# Mutating a nanobody against a bacterial thioesterase domain-containing protein

Target, a bacterial thioesterase domain-containing protein: MTQPFCFRFRVRYNECDAQQVVFNARYGDYVDIAMTEFFRALGCDYNSILAQGLDNQVVKLTTEWQSSARFDDVLEVFVSAVHLGNTSFTLEADIRHADEARAIATSQAVYVMMTTEPFEKTPVPDWLREKLQAGAPGVVIDQSGRR

Starting nanobody, numbered sequentially along its chain: QVQLQESGGGLVQAGGSLRLSCAASGNTSSILAYGWYRQAPGKERELVASIKNGYYIYYADSVKGRFTISRDNAKNTVYLQMNSLKPEDTAVYYCAASNYVRLRLPYLSEDEYEYWGQGTQVTVSS

Predicted complex (target, then binder):
Amino acid sequence: MTQPFCFRFRVRYNECDAQQVVFNARYGDYVDIAMTEFFRALGCDYNSILAQGLDNQVVKLTTEWQSSARFDDVLEVFVSAVHLGNTSFTLEADIRHADEARAIATSQAVYVMMTTEPFEKTPVPDWLREKLQAGAPGVVIDQSGRR
Amino acid sequence: QVQLQESGGGLVQAGGSLRLSCAASGNTSSILAYGWYRQAPGKERELVASIKNGYYIYYADSVKGRFTISRDNAKNTVYLQMNSLKPEDTAVYYCAASNYVRLRLPYLSEDEYEYWGQGTQVTVSS
């Protein structure tokens, strides 16, 4: 079956804490990186959004953990839109251990659409709604160094 | 804010085919999932097929291989192609839609669908 957009990466040494697992706050970075690549896969990378006089702001990030990740683990971050509001949308990241398909964490990020001049909330444009509805199924961005 | 209208039901002989349509109107640009449900007399309503995020498709085991769900984004319409129909397929068929989905689940539970059509009767004669 076709899967959602997937960002794959390898956990680095300096991402782990004294308990020898990925430090909780680091997951914010993983989510942000995956979402950035998701927008790029949709054909609407951040600079192209700015060029249209628009910006998106993360106003809420929630993460729930199911298990730990460790140094040198390969993780997969699956991304899709899970809610489309008038001026906002929510992306969900499902983070899994690549080899075990084990659930690591689930994150939701709420974005608000803004104009850049003046800086104000604005409806999510139709072209972006269409891209978010479709997502980027079957696309894998693999930065794990794995073959 | 979303209205769903089913059409295409009717009477058909066993082995025949029907195509149901569900036209969505209103704020359709926020819909992330559609489902087809059916309810036979005296039975609980059951999920027949669903499409999530335009590409995650689920079929109930009882209809797998005979029914096909599809979507026409330009017309805001979801279809259920029903082939090789059996008397057991006799039911009122409902279209449902939701603005919310979850990535980890292959399909939504019934209570997660926010919008429902009025239903269309499908009767399959022996």

All structures and binding effects described here were predicted by computation, and none was measured.

Design 1. The starting binder received Y to W at position 100, L to I at 103 and P to E at 106, all in CDR3. Y100 had packed against and hydrogen-bonded to target H83, L103 had rested on target F78, V79, S80 and E92, and P106 had lacked a lasting partner. For these mutations, the model expected binding to rise, and this design became the parent. W100 kept both H83 interactions, while I103 traded target F78 for D94. Binder R102 gained a salt bridge to target E92, and binder N53 lost its hydrogen bond to target S80. The loop may have settled better on the target's strands, though no single mutation could be credited.

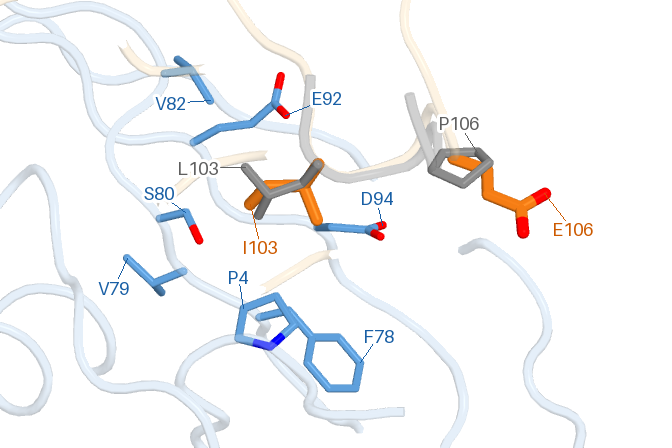
L to I at position 103 and P to E at 106, with old side chains gray, new ones orange and target residues, including F78, E92 and D94, blue. These views use one predicted model apiece and draw its polar contacts as dashes; only those that persist from model to model count as bonds in the text.

Design 2. The mutations were S to Q at position 29, S to K at 30 and R to E at 104. The serines had contacted target L84, R129 and Q133, while R104 had formed a salt bridge with target D94. The variant was predicted to bind far less tightly than the parent. It could not be placed reliably, so its contacts were unknown. Glutamate beside the acidic D94 was one plausible cause, and crowding in CDR1 another.

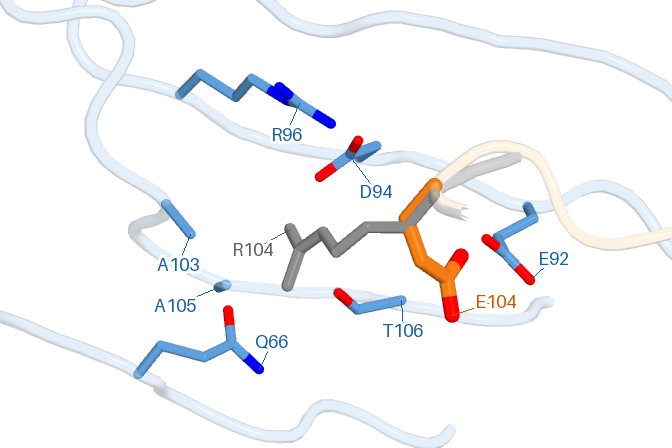
R to E at position 104, with target Q66, D94, R96 and T106.

Design 3. This design combined L to I at position 32, N to Q at 53 and Y to F at 55. L32 had nestled among target V82, H83, L84 and Q133, N53 had hydrogen-bonded to the backbone of target A81, and Y55 had lain against target P4 and P137. Per the model, the combination probably lowered affinity sharply, and no dependable complex emerged. Even conservative mutations alter branching, reach or hydrogen bonding, which a close fit may not tolerate.

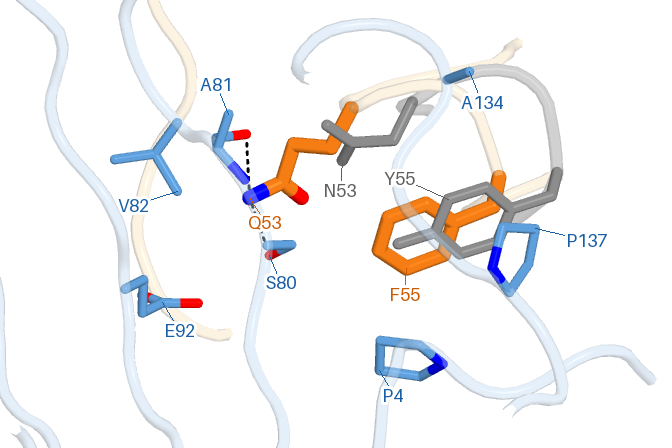
Y to F at position 55 and N to Q at 53, with target P4, A81 and P137.

Design 4. The parent received S to A at position 29, Y to P at 55 and R to K at 104. S29 had touched target R129 and Q133, Y55 the two target prolines, and R104 target Q66, D94, A105 and T106. Modeling suggested that the binder lost much of its affinity, and its placement was uncertain. Proline may have distorted CDR2, and lysine, despite keeping the charge, offers fewer hydrogen bonds than arginine.

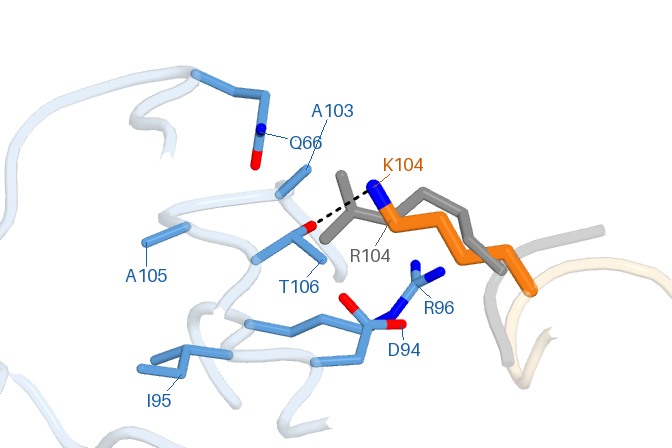
R to K at position 104, with target Q66, D94 and T106.

Design 5. CDR1 changed by S to A at position 30 and L to Y at 32. S30 had hydrogen-bonded to target R129 and the backbone of target L84, a residue that binder L32 also touched. The pair greatly weakened predicted binding and left no trustworthy pose. Alanine lacks serine's hydroxyl, and tyrosine may have been too large for the space that leucine filled.

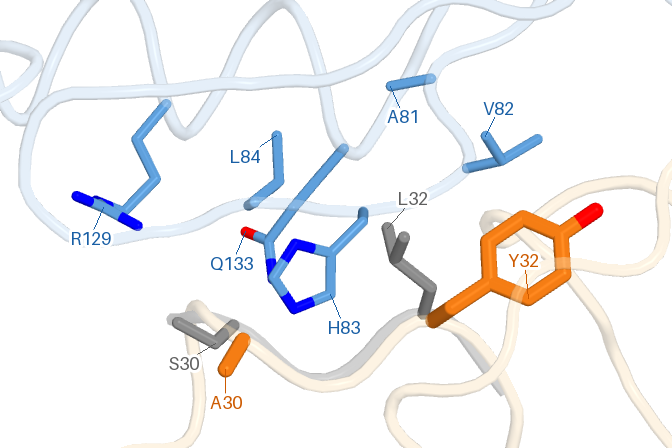
L to Y at position 32 and S to A at 30, laid onto the parent's pose, with target V82, L84, R129 and Q133.

Design 6. The mutations were L to R at position 32 and W to T at 100, replacing two residues that had packed against target H83. The model expected binding to fall steeply and found no convincing arrangement. Arginine may have pushed a charge into a partly nonpolar patch, while threonine offered much less surface than tryptophan.

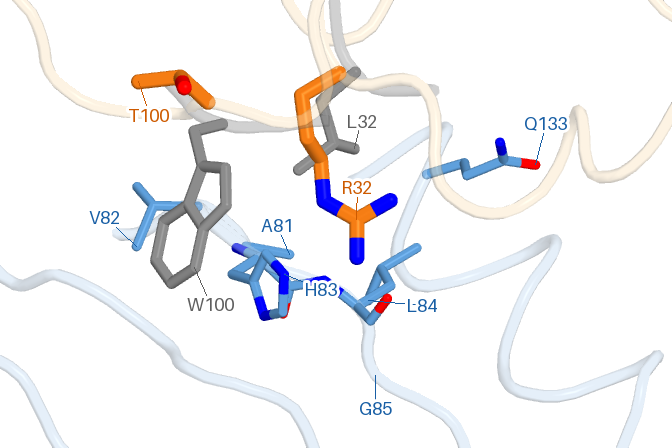
L to R at position 32 and W to T at 100, laid onto the parent's pose, with target V82, H83 and L84.

Design 7. This design paired I to L at position 103, a reversion, with R to T at 104. I103 had covered target V79, S80, E92 and D94, and R104 had held its salt bridge and hydrogen bonds around D94. The variant was expected to bind less tightly than the parent. L103 added target P4 and F78, but T104 merely rested against D94, and binder S30 lost its bond to target L84. Threonine was probably too short to replace arginine's interactions, though the reversion may also have mattered.

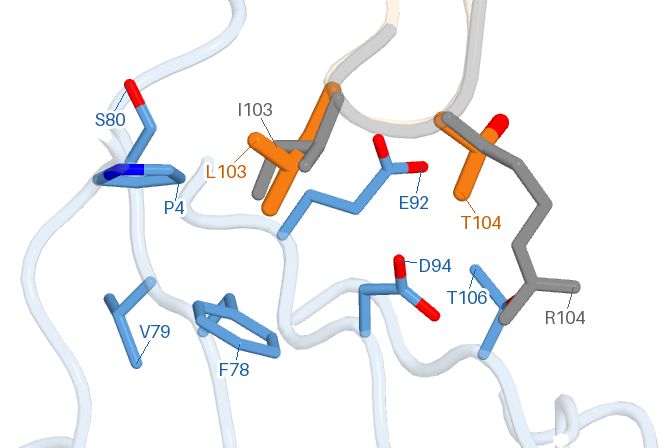
I to L at position 103 and R to T at 104, with target F78, E92 and D94.

Design 8. The parent received Y to F at position 55, W to H at 100 and I to H at 103. Y55 had touched target P4 and P137, W100 target H83, and I103 the strands around target V79 and E92. Per the model, affinity probably dropped a long way, with no reliable structure to inspect. The more polar histidines may have been poor substitutes for residues that supplied hydrophobic packing.

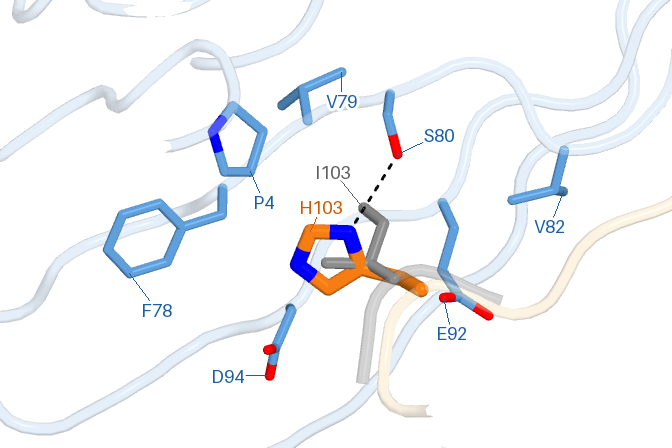
I to H at position 103, with target V79, S80 and E92.

Design 9. The mutations were Y to L at position 55, which had lain against target P4 and P137, and I to R at 103, which had touched target V79, S80, E92 and D94. Modeling suggested a large loss of affinity and left the binding mode unresolved. Despite the nearby acids, position 103 may have needed a compact nonpolar side chain. Losing the aromatic ring at 55 could equally have contributed.

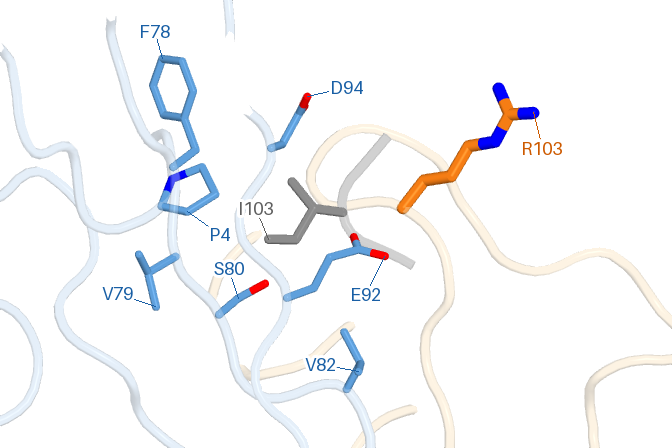
I to R at position 103, with target V79, E92 and D94.

Design 10. This design combined W to Y at position 100, where tryptophan had contacted target H83, with R to T at 104, where arginine had bonded to target D94 and its neighbors. The pair weakened predicted binding. Y100 preserved the H83 interactions, whereas T104 made no lasting contact. Together with design 7, this implicated threonine, although both designs also carried a reversion.

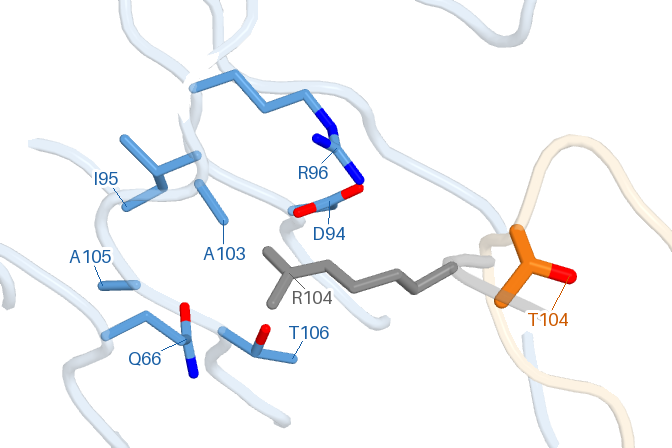
R to T at position 104, with target Q66, D94 and T106.

Design 11. The parent received N to R at position 53, W to F at 100 and V to I at 101. N53 had bonded to the backbone of target A81, W100 had engaged target H83, and V101 had paired backbone to backbone with target V82. The model expected binding to fall sharply and could not settle on a pose. Larger side chains at 53 and 101 may have disturbed the close backbone approach, and phenylalanine's ring cannot make a conventional hydrogen bond.

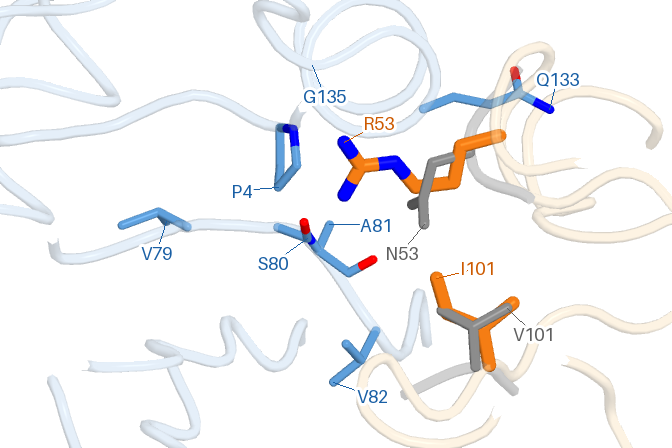
N to R at position 53 and V to I at 101, with target S80, A81 and V82.

Design 12. The mutations were N to E at position 99 and L to K at 105. N99 had only grazed target V82 and H83, and L105 had made no persistent contact. The variant was predicted to bind more tightly and replaced design 1 as the parent. E99 and K105 remained just as peripheral, so the contacts did not explain the gain.

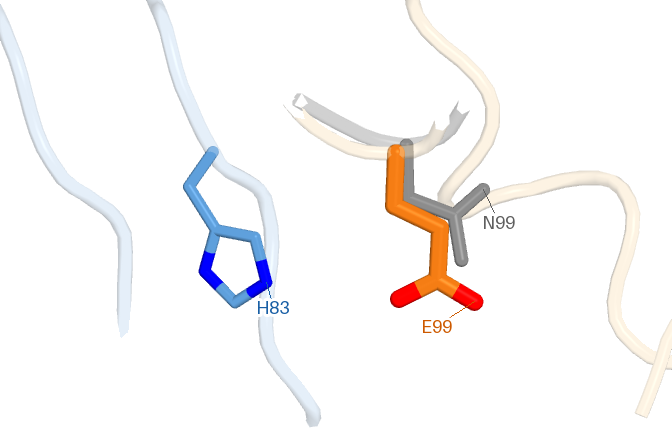
N to E at position 99, with target H83.

Design 13. This design paired G to N at position 54 with R to W at 104. G54 had brushed target Q133, while R104 had formed its salt bridge with target D94 close to the positively charged target R96. Per the model, the pair probably boosted affinity, and it was carried forward. N54 stayed marginal, but W104 packed against target Q3, P4, F78, D94 and R96 and hydrogen-bonded to D94. Elsewhere, binder Y56 reached target M1 and binder N53 bonded to the backbone of Q133, while CDR1 exchanged some hydrogen bonds. Tryptophan plausibly supplied broad packing without repelling R96, although its effect was not isolated.

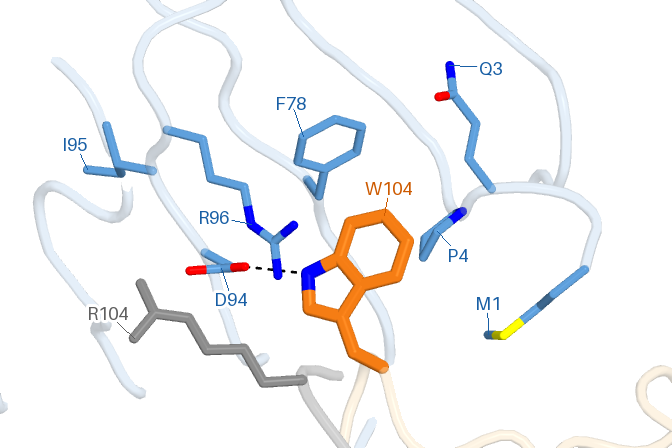
R to W at position 104, with target Q3, P4, F78, D94 and R96.

Design 14. The new parent received K to R at position 52 and S to A at 98. K52 had scarcely reached target M1, and S98 had lacked a stable partner. Modeling suggested that the binder retained about the same affinity, so design 13 remained the parent. Neither new residue engaged the target further. Binder W100 gained packing on target V82 and a hydrogen bond to target H83, without evident benefit.

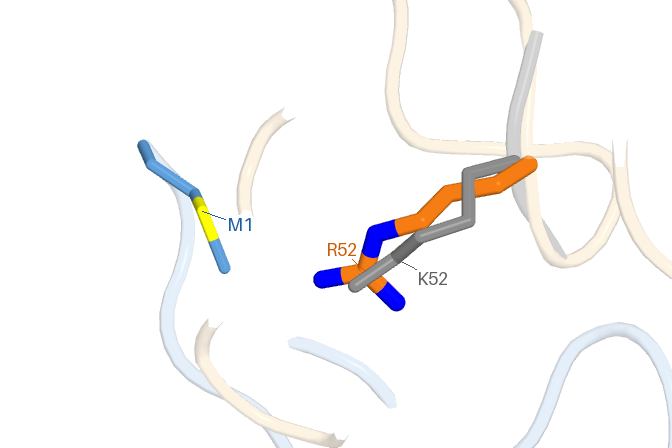
K to R at position 52, with target M1.

Design 15. Here S to A at position 98 came with E to P at 110. Neither old residue had touched the target consistently. The pair strengthened predicted binding, making this design the parent. Both positions stayed off the interface, but binder W100 gained the contacts seen in design 14 and also reached target T90. Proline may have helped by stiffening CDR3, though it was never tested alone.

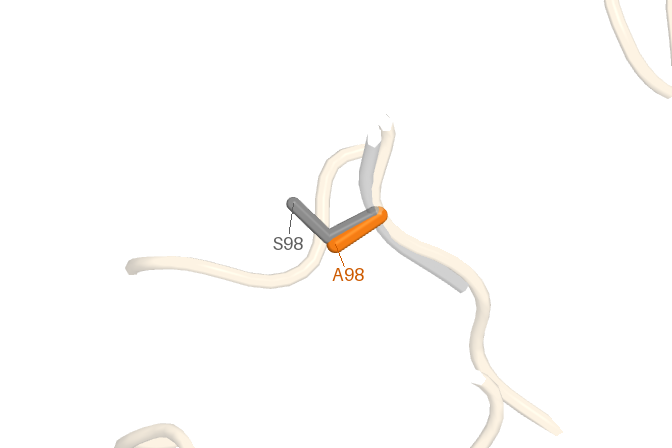
S to A at position 98, with no target residue near enough to draw.

Design 16. The mutations were S to L at position 30 and K to T at 52, whose old residues had only skimmed target L84 and M1, respectively. The model expected binding to fall greatly and gave no credible complex. Such light contacts did not explain the loss, though leucine may have crowded the target or threonine altered the support for CDR2.

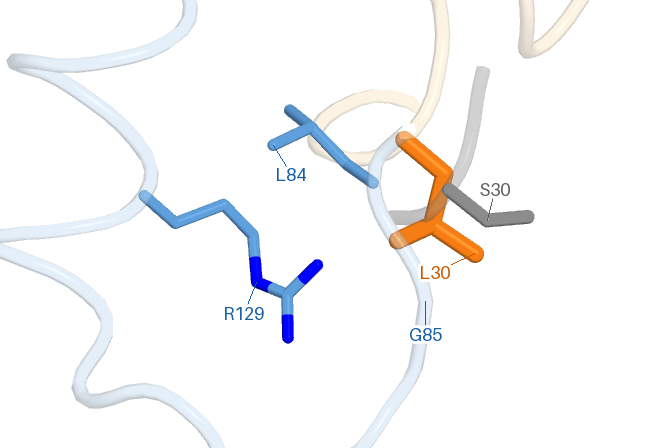
S to L at position 30, with target L84, G85 and R129.

Design 17. This design combined S to R at position 29 with Y to L at 56. S29 had contacted target R129, while Y56 had packed against target M1, T2 and P137 and hydrogen-bonded to the T2 backbone. The variant was expected to bind far less tightly than the parent. R29 formed a salt bridge with target D126 but sat near the like-charged R129, and L56 hardly reached T2. Binder I103 and W104 also lost contact with target P4 and Q3, respectively. Repulsion and a looser hold on the target's N-terminus probably outweighed the new bridge.

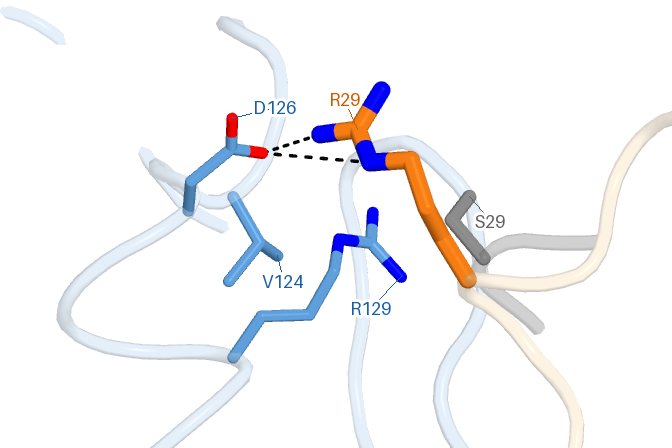
S to R at position 29, with target V124, D126 and R129.

Design 18. Here S to R at position 29 came with N to M at 53. S29 had rested against target R129, and N53 had hydrogen-bonded to the backbones of target A81 and Q133. Per the model, the pair probably lowered affinity. R29 again met both target D126 and R129, while M53 kept asparagine's partners through packing alone. Binder N54 gained a bond to Q133, and binder R102 lost packing on target E92. The missing backbone bonds, the like charges or both could have accounted for the decline.

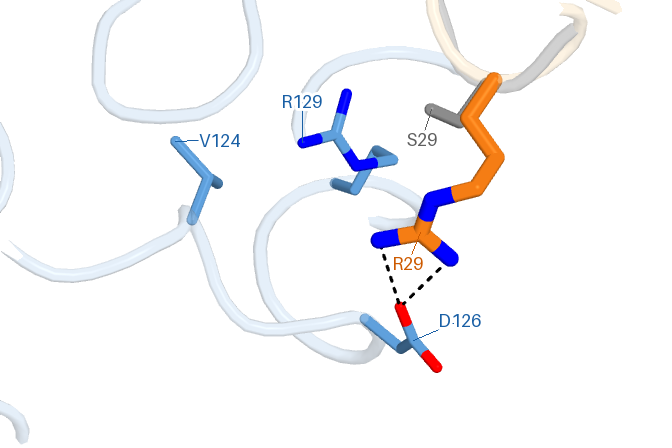
S to R at position 29, shown beside target V124, D126 and R129.

Design 15 was the best overall and was predicted to bind far better than the starting nanobody. It carried the mutations of designs 1, 12, 13 and 15.

Final sequence: QVQLQESGGGLVQAGGSLRLSCAASGNTSSILAYGWYRQAPGKERELVASIKNNYYIYYADSVKGRFTISRDNAKNTVYLQMNSLKPEDTAVYYCAAAEWVRIWKEYLSPDEYEYWGQGTQVTVSS

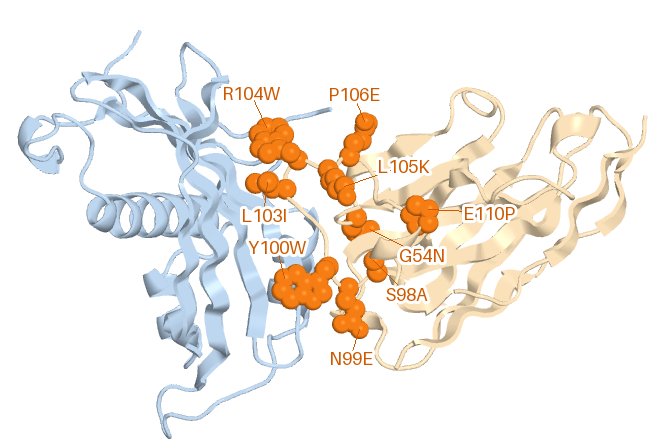
The final complex, with the target pale blue, the binder pale orange and side chains that differ from the start as orange spheres.

Against this target, the predictions favored a CDR3 laid across the exposed strands. In the binder, that meant a hydrogen-bonding aromatic at 100 against target H83, valine at 101 paired with target V82, arginine at 102 for target E92, and a compact hydrophobic residue at 103. Position 104 did best with a large side chain able to bond to target D94, particularly tryptophan. Around this core, the predictions favored keeping serines at 29 and 30, leucine at 32, asparagine at 53 for the target's backbone, and tyrosines at 55 and 56 against the target's N-terminus and P137. Designs fared worse with added bulk in CDR1, polar residues at 103, a short or acidic residue at 104, or either tyrosine replaced. Because the mutations always came in combination, each of these preferences remained an inference.